# Fitting a minibinder to a Kandleria DUF1934 protein

The binder covers a surface built mostly from β-strands on a DUF1934 domain-containing protein from Kandleria. Aromatic and aliphatic side chains lie there alongside polar and acidic groups and several loops.

Target sequence: MRKKIYYKSLFDYGGQKDKIEYIELGTYIKEEEHQIRMSTKDGEMRIFYDDENVRLMHNQSMLRFKKGERILNHYKTVQGEIPLVSEVESLNHTKDTLRFIYHLYQGEAHVARVFLYVRMQEPGVYA

Starting minibinder, 68 residues: MLTEEERIIKYAREQFRKYLGLELEYPKVEGDYVYFRVLGKDFRILREKYKAAVIVAILLTAHFMGVR

A model of the two together, with the target as the first chain:
Amino acid sequence: MRKKIYYKSLFDYGGQKDKIEYIELGTYIKEEEHQIRMSTKDGEMRIFYDDENVRLMHNQSMLRFKKGERILNHYKTVQGEIPLVSEVESLNHTKDTLRFIYHLYQGEAHVARVFLYVRMQEPGVYA
Amino acid sequence: MLTEEERIIKYAREQFRKYLGLELEYPKVEGDYVYFRVLGKDFRILREKYKAAVIVAILLTAHFMGVR
């Protein structure tokens, strides 16, 4: 299903905040899990989620999350992989929004708290 | 023996080379902050938490590179 997708994430780390924002036409599919897919100037992004799980995919890289669990990820980069532990703080969604707050750790050291927000709406009929 | 400031800059350089193959531009430590530039983006991170913040800076840089 085609949607106009508003994506924002805010990274809070080391006394600094940075954000990633997109407004793109993309697709939303709901089967066993929800799927949001969008092409951006920075590559392909896909988000898979249900009430307990999230997979955030950007090109060939992925972060996995599960409520109540810390998960070790091997986040791919051009020259290697960064071992990152993910942890869910909150995960809430409606039929047209996703609000997801998570933490990343390197070993036991906290590296970031991230706020992710997605809103989806029907694309304009003639725009 | 390296100063604390030099060790911080060395760490940041090594991590960016390791994961992204990139060189930092104008790295310096002034006061409570570490500064550097990568691919046109300026970073200012807390010196106290430099190891963690460098990793996030690498993640953000990788994201904006678009293919990595």

All structures and binding effects here are model predictions, and none is an experimental finding. Each step mutates the parent, the best design so far, and its mutations carry forward only if it comes out ahead.

## Step 1: p.Ile45Val and p.Phe64Lys

Problem: What follows from pairing p.Ile45Val in the binder's strand 3 with p.Phe64Lys in its helix 2?

Solution: The pair is predicted to bind better, and both mutations are kept. Either residue at 45 only grazes target Tyr13 and Gln16. Lys64 gives up phenylalanine's packing against target Ile20 and Asp42 and sits near the like-charged target Lys41. Elsewhere, binder His63 gains contact with target Asp42, and binder Val67 a backbone hydrogen bond to target Asn59. These may compensate, but neither mutation can be credited alone.

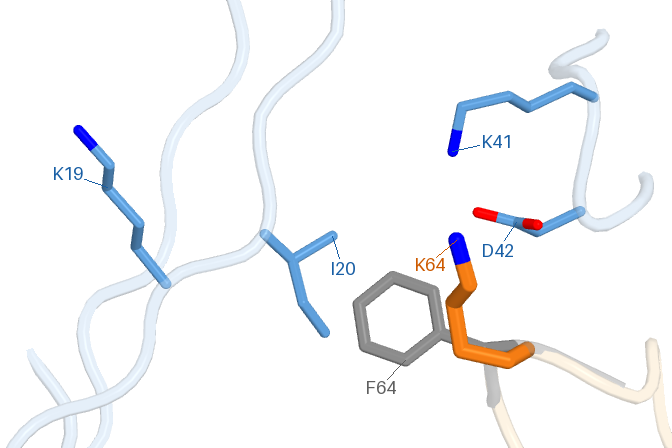
p.Phe64Lys, with the old side chain gray, the new one orange, and target Ile20, Lys41 and Asp42 blue. Each close-up shows one of several predicted models, with close polar atoms joined by dashes; the text follows the consensus of the predictions, so the two can differ.

## Step 2: p.Ile55Met

Problem: Does the more flexible side chain of p.Ile55Met suit helix 2?

Solution: It is predicted to be neutral. Packing shifts from target Gln106 to Ile82 and Val111, while binder Tyr19 and Leu46 lose some contacts, perhaps an even trade.

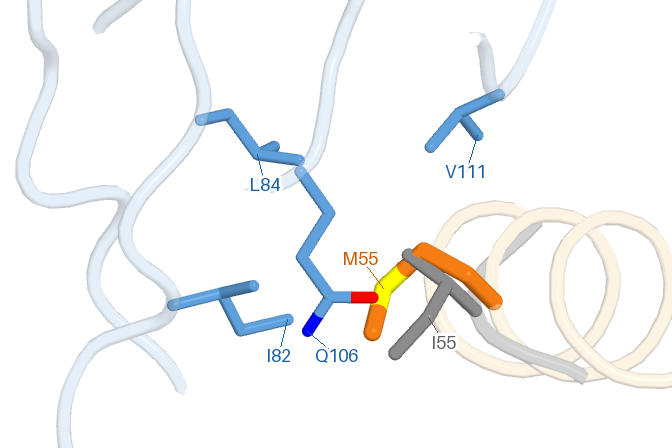
p.Ile55Met among target Ile82, Gln106 and Val111.

## Step 3: p.Leu20Phe

Problem: How does helix 1 take an aromatic ring from p.Leu20Phe?

Solution: The variant is predicted to bind far worse. Leucine only brushes target Thr77, Val78 and Gln79, whereas phenylalanine presses against the first two. Other contacts appear, but binder Val67 loses its bond to target Asn59. The contacts do not explain so large a drop, though the ring may be too bulky here.

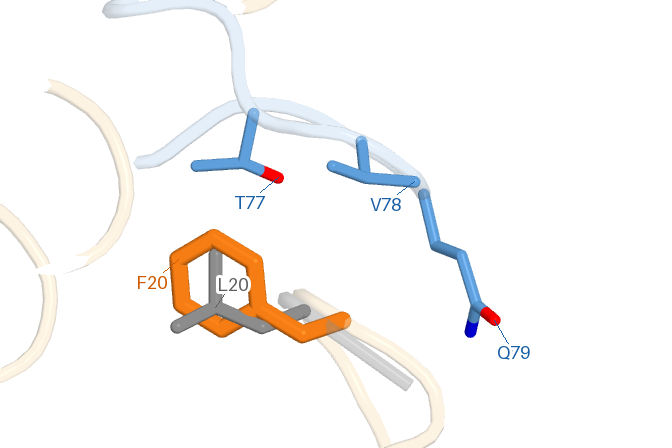
p.Leu20Phe beside target Thr77, Val78 and Gln79.

## Step 4: p.Leu46Phe

Problem: What does the same exchange, p.Leu46Phe, do in strand 3?

Solution: Predicted binding is about the same. Leucine rests on target Gly14 and Gly15; phenylalanine still rests on Gly15 and makes a main-chain hydrogen bond with Gly14. This glycine loop seems to accept either hydrophobic side chain.

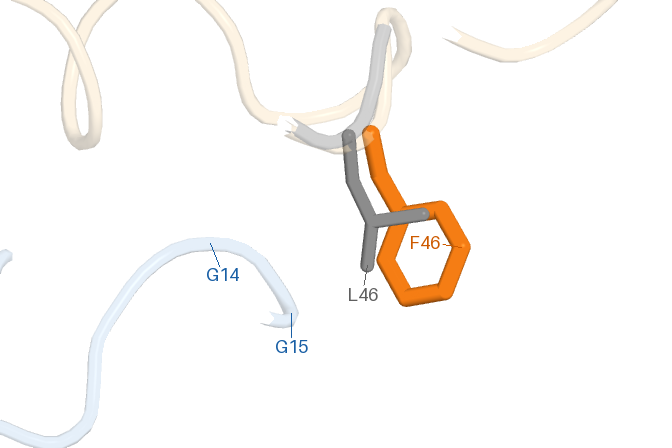
p.Leu46Phe at target Gly14 and Gly15.

## Step 5: p.Arg17Met and p.Gly21Ser

Problem: How do p.Arg17Met in helix 1 and p.Gly21Ser in the following loop fare together?

Solution: They finish level with the parent in the prediction. Met17 keeps arginine's backbone hydrogen bond to target Gln79. Ser21 packs and hydrogen-bonds with that glutamine, which glycine hardly reaches, but binder Val67 loses its bond to target Asn59.

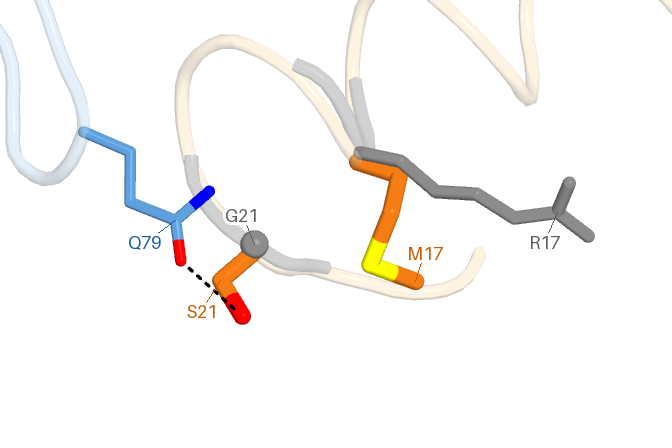
p.Arg17Met and p.Gly21Ser near target Gln79.

## Step 6: p.Arg68Val

Problem: What happens when p.Arg68Val makes the binder's terminal side chain hydrophobic?

Solution: The effect is computed to be neutral. Arginine skims target Asn59 and Gln60, while valine makes backbone hydrogen bonds to target Gln60 and Ser61 and lies against Thr77 and Val78. The neighboring binder Val67 loses its hydrogen bond, possibly offsetting these additions.

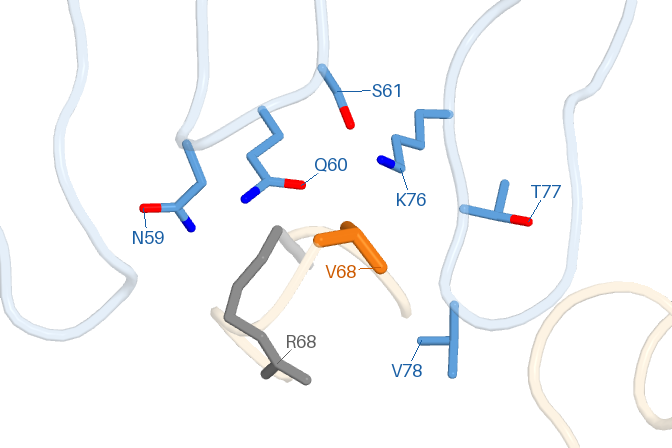
p.Arg68Val with target Gln60, Ser61, Thr77 and Val78.

## Step 7: p.Leu59Tyr

Problem: How does helix 2 respond to the larger side chain of p.Leu59Tyr?

Solution: Predicted binding hardly moves. Tyrosine retains leucine's contacts with target Tyr75 and Leu84 and adds Phe11 and Leu63, while binder His63 leaves target Asp42. There appears to be room for a ring, without a net reward.

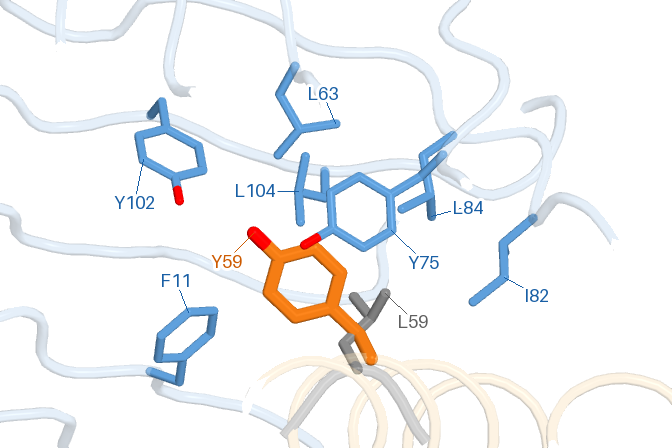
p.Leu59Tyr among target Phe11, Leu63, Tyr75 and Leu84.

## Step 8: p.Leu60Asn

Problem: What comes of placing a polar amide in helix 2 with p.Leu60Asn?

Solution: It is computed to be strongly unfavorable. Leucine nestles against target Phe11, Tyr13 and Asp18; asparagine offers only a hydrogen bond to Asp18, and two backbone bonds disappear elsewhere. One polar bond probably cannot repay the lost hydrophobic packing against the aromatic rings.

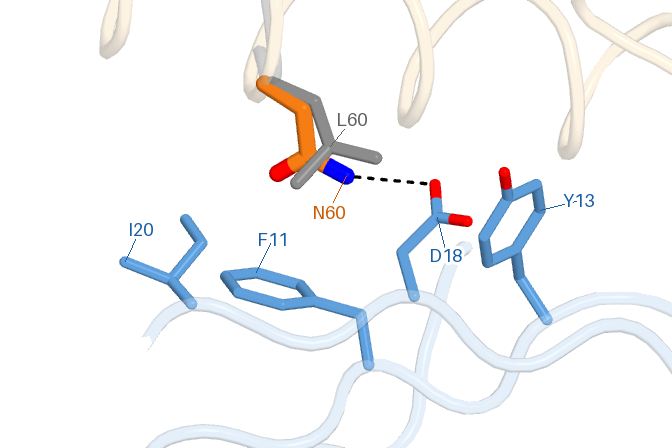
p.Leu60Asn facing target Phe11, Tyr13 and Asp18.

## Step 9: p.His63Asn

Problem: How does the same amide fare one helical turn along, as p.His63Asn?

Solution: It is predicted to be neutral. Asparagine loses histidine's contacts with target Asp42 and Met45 but preserves those with Ile20 and His58, plus the hydrogen bond to target Tyr22. These shared interactions may be the ones that matter.

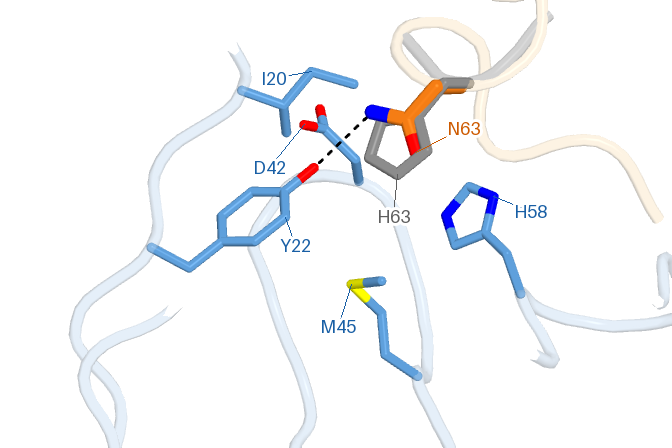
p.His63Asn near target Ile20, Tyr22 and His58.

## Step 10: p.Val56Ala

Problem: What is the effect of trimming a helix 2 side chain with p.Val56Ala?

Solution: The variant comes out ahead in the prediction and becomes the parent. Valine touches target Tyr13 and Val111, alanine here only Tyr13. Binder Val45 now settles against that tyrosine, although several other contacts lapse. Alanine favors helices and may also allow a closer fit.

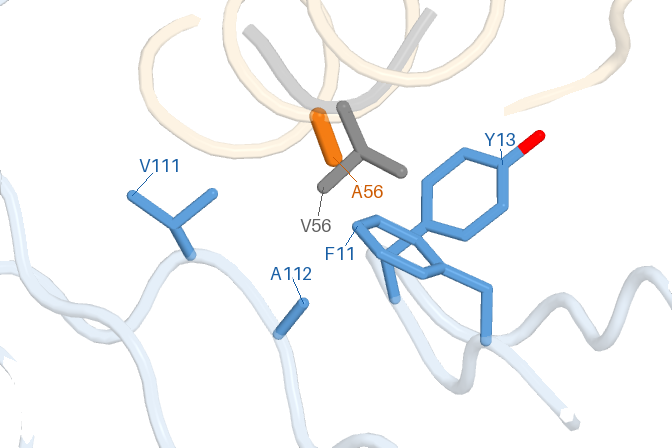
p.Val56Ala beside target Tyr13 and Val111.

## Step 11: p.Arg44Lys

Problem: Does exchanging positive side chains through p.Arg44Lys matter in strand 3?

Solution: Computed binding stays about level. Both residues make a backbone hydrogen bond to target Gln16, which plausibly depends little on the binder's side chain.

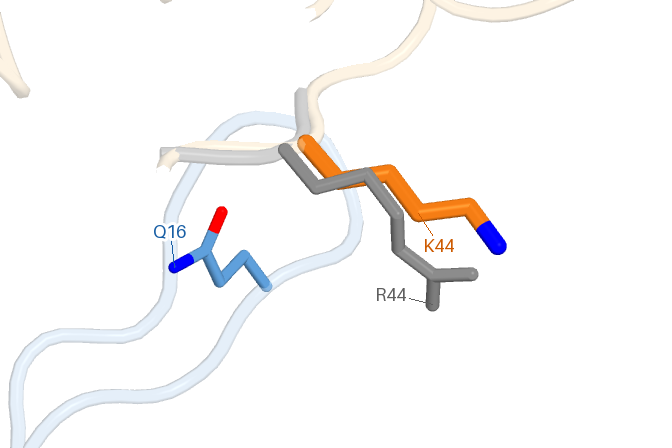
p.Arg44Lys next to target Gln16.

## Step 12: p.Tyr19Phe

Problem: What follows when p.Tyr19Phe removes a hydroxyl from helix 1?

Solution: The mutation is predicted to be neutral. Both residues lie against target Thr77, Glu81 and Ile82, with backbone hydrogen bonds to target Thr77 and Gln79. The hydroxyl appears dispensable.

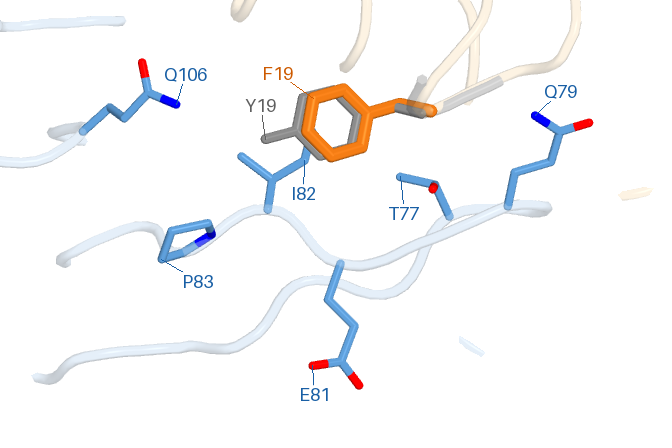
p.Tyr19Phe with target Thr77, Gln79, Glu81 and Ile82.

## Step 13: p.Val45Ile

Problem: What happens when p.Val45Ile restores the starting residue in strand 3?

Solution: The prediction is essentially unchanged, so valine stays. Either side chain contacts target Tyr13. This hints that p.Phe64Lys matters more in step 1, though the parent has since changed.

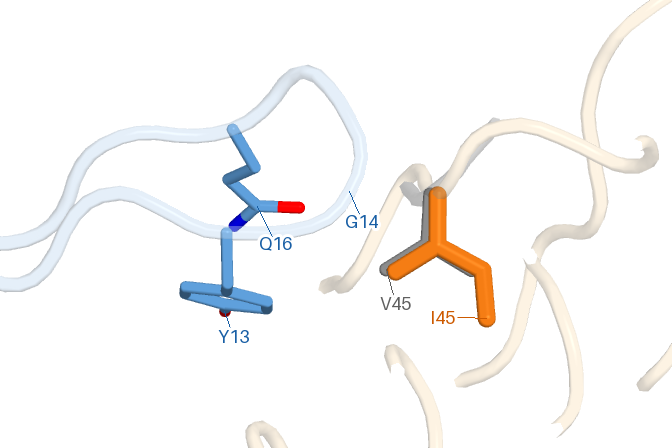
p.Val45Ile near target Tyr13, Gly14 and Gln16.

## Step 14: p.Val67Tyr

Problem: How does the binder's terminal loop take the ring of p.Val67Tyr?

Solution: The variant is predicted to bind about as well as the parent. Valine only grazes target Asn59, while tyrosine leans on target Val78. As in step 6, extra packing from this tail brings no evident gain.

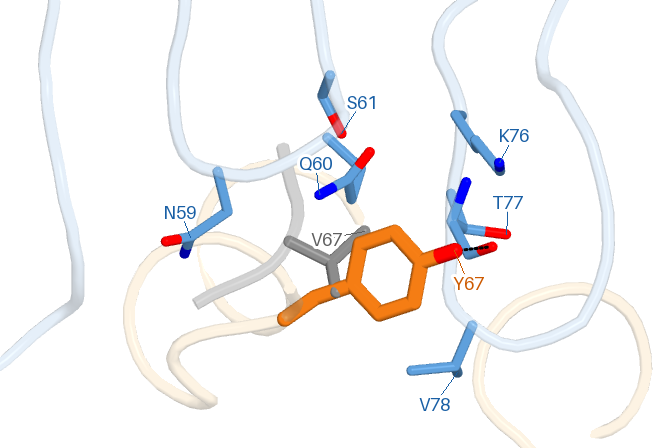
p.Val67Tyr beside target Asn59 and Val78.

## Step 15: p.Ala57Tyr and p.Leu59Tyr

Problem: What do two tyrosines, p.Ala57Tyr and p.Leu59Tyr, do in helix 2?

Solution: The pair comes out far behind in the prediction. Tyr57 presses on target Tyr13, which alanine scarcely meets. Tyr59 keeps target Tyr75, trades Leu84 for Phe11, Leu63 and Leu104, and hydrogen-bonds to target Tyr102. Binder Lys18, Val45 and Leu46 each lose an interaction. Since p.Leu59Tyr alone is neutral on an earlier parent, crowding by Tyr57 is plausible but unproven.

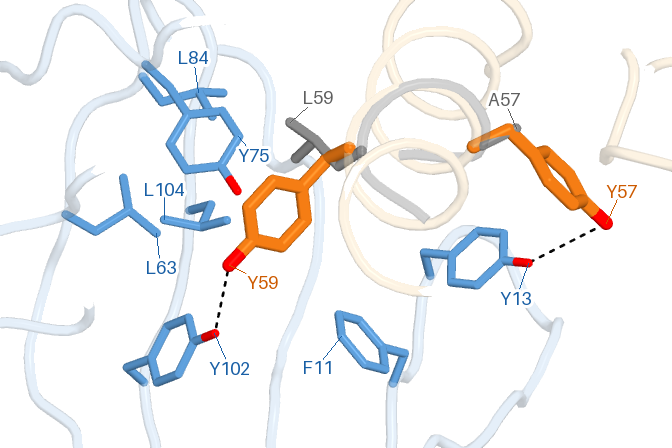
p.Ala57Tyr and p.Leu59Tyr among target Phe11, Tyr13, Tyr75 and Tyr102.

## Step 16: p.Ala52Gly

Problem: What follows when p.Ala52Gly removes a methyl group from helix 2?

Solution: It is predicted to be beneficial and is carried forward. Alanine sits against target Val111, whereas glycine only skims target Ala109, His110 and Val111. Binder Lys49 gains contact with target Gly14. Glycine usually costs helix stability, so a better seating of the binder may outweigh that cost.

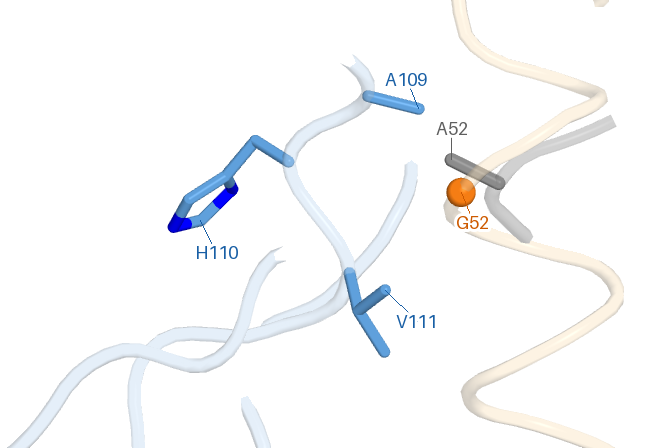
p.Ala52Gly opposite target Ala109, His110 and Val111.

## Step 17: p.Leu60Ile

Problem: Does the altered branching of p.Leu60Ile matter in helix 2?

Solution: It is computed to be neutral. Isoleucine loses target Ile20 but still covers target Phe11, Tyr13 and Asp18. Set beside step 8, this suggests that hydrophobic bulk matters more than exact shape.

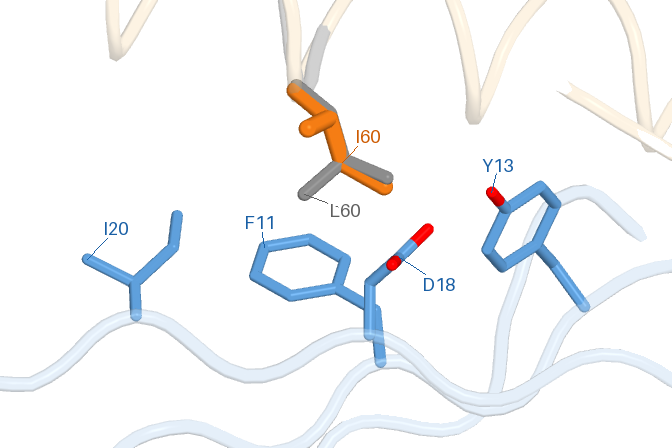
p.Leu60Ile facing target Phe11, Tyr13, Asp18 and Ile20.

## Step 18: p.Lys41Ala

Problem: What comes of removing a charge from the binder's strand 3 with p.Lys41Ala?

Solution: Predicted binding is little changed. The salt bridge to target Asp18 disappears, and alanine makes no lasting contact; binder Gly66 also loses its backbone bond to target Asn59. The bridge may contribute little, as is common when water competes for the charges.

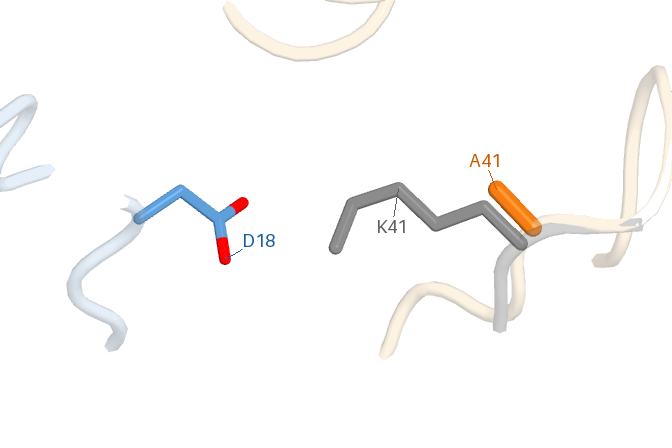
p.Lys41Ala near target Asp18.

## The resulting design

The best design is that of step 16, combining p.Ile45Val, p.Ala52Gly, p.Val56Ala and p.Phe64Lys. It is predicted to bind far better than the start, with a confidently modelled interface.

Final sequence: MLTEEERIIKYAREQFRKYLGLELEYPKVEGDYVYFRVLGKDFRVLREKYKGAVIAAILLTAHKMGVR

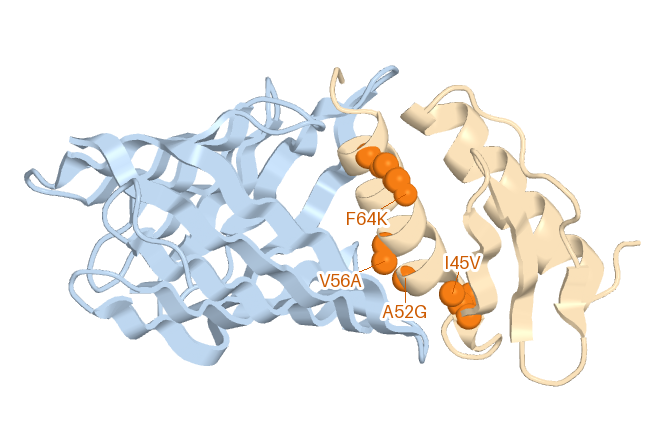
The final complex, with the target pale blue, the binder pale orange and side chains that differ from the start as orange spheres.

## What this target wants from a binder

The predictions favor an interface carried largely by helix 2. Binder position 60 needs an aliphatic side chain, leucine or isoleucine, against target Phe11 and Tyr13. Position 59 accepts leucine or tyrosine against target Tyr75 and Leu84, and position 63 histidine or asparagine bonded to target Tyr22. Small residues are preferred near target Val111 and Tyr13: glycine at 52 and alanine at 56. Lysine at 64 is favored as part of a pair.

Backbone hydrogen bonds support the rest, from binder residues 17 to 19 to target Gln79 and from binder Leu46 to target Gly14. Either aromatic residue tried serves at binder position 19, as do the hydrophobic alternatives at 45 and 46.

The predictions argue against asparagine at binder position 60, phenylalanine at 20, and paired tyrosines at 57 and 59. Added contacts alone are a poor guide, since none of the bulkier replacements comes out ahead.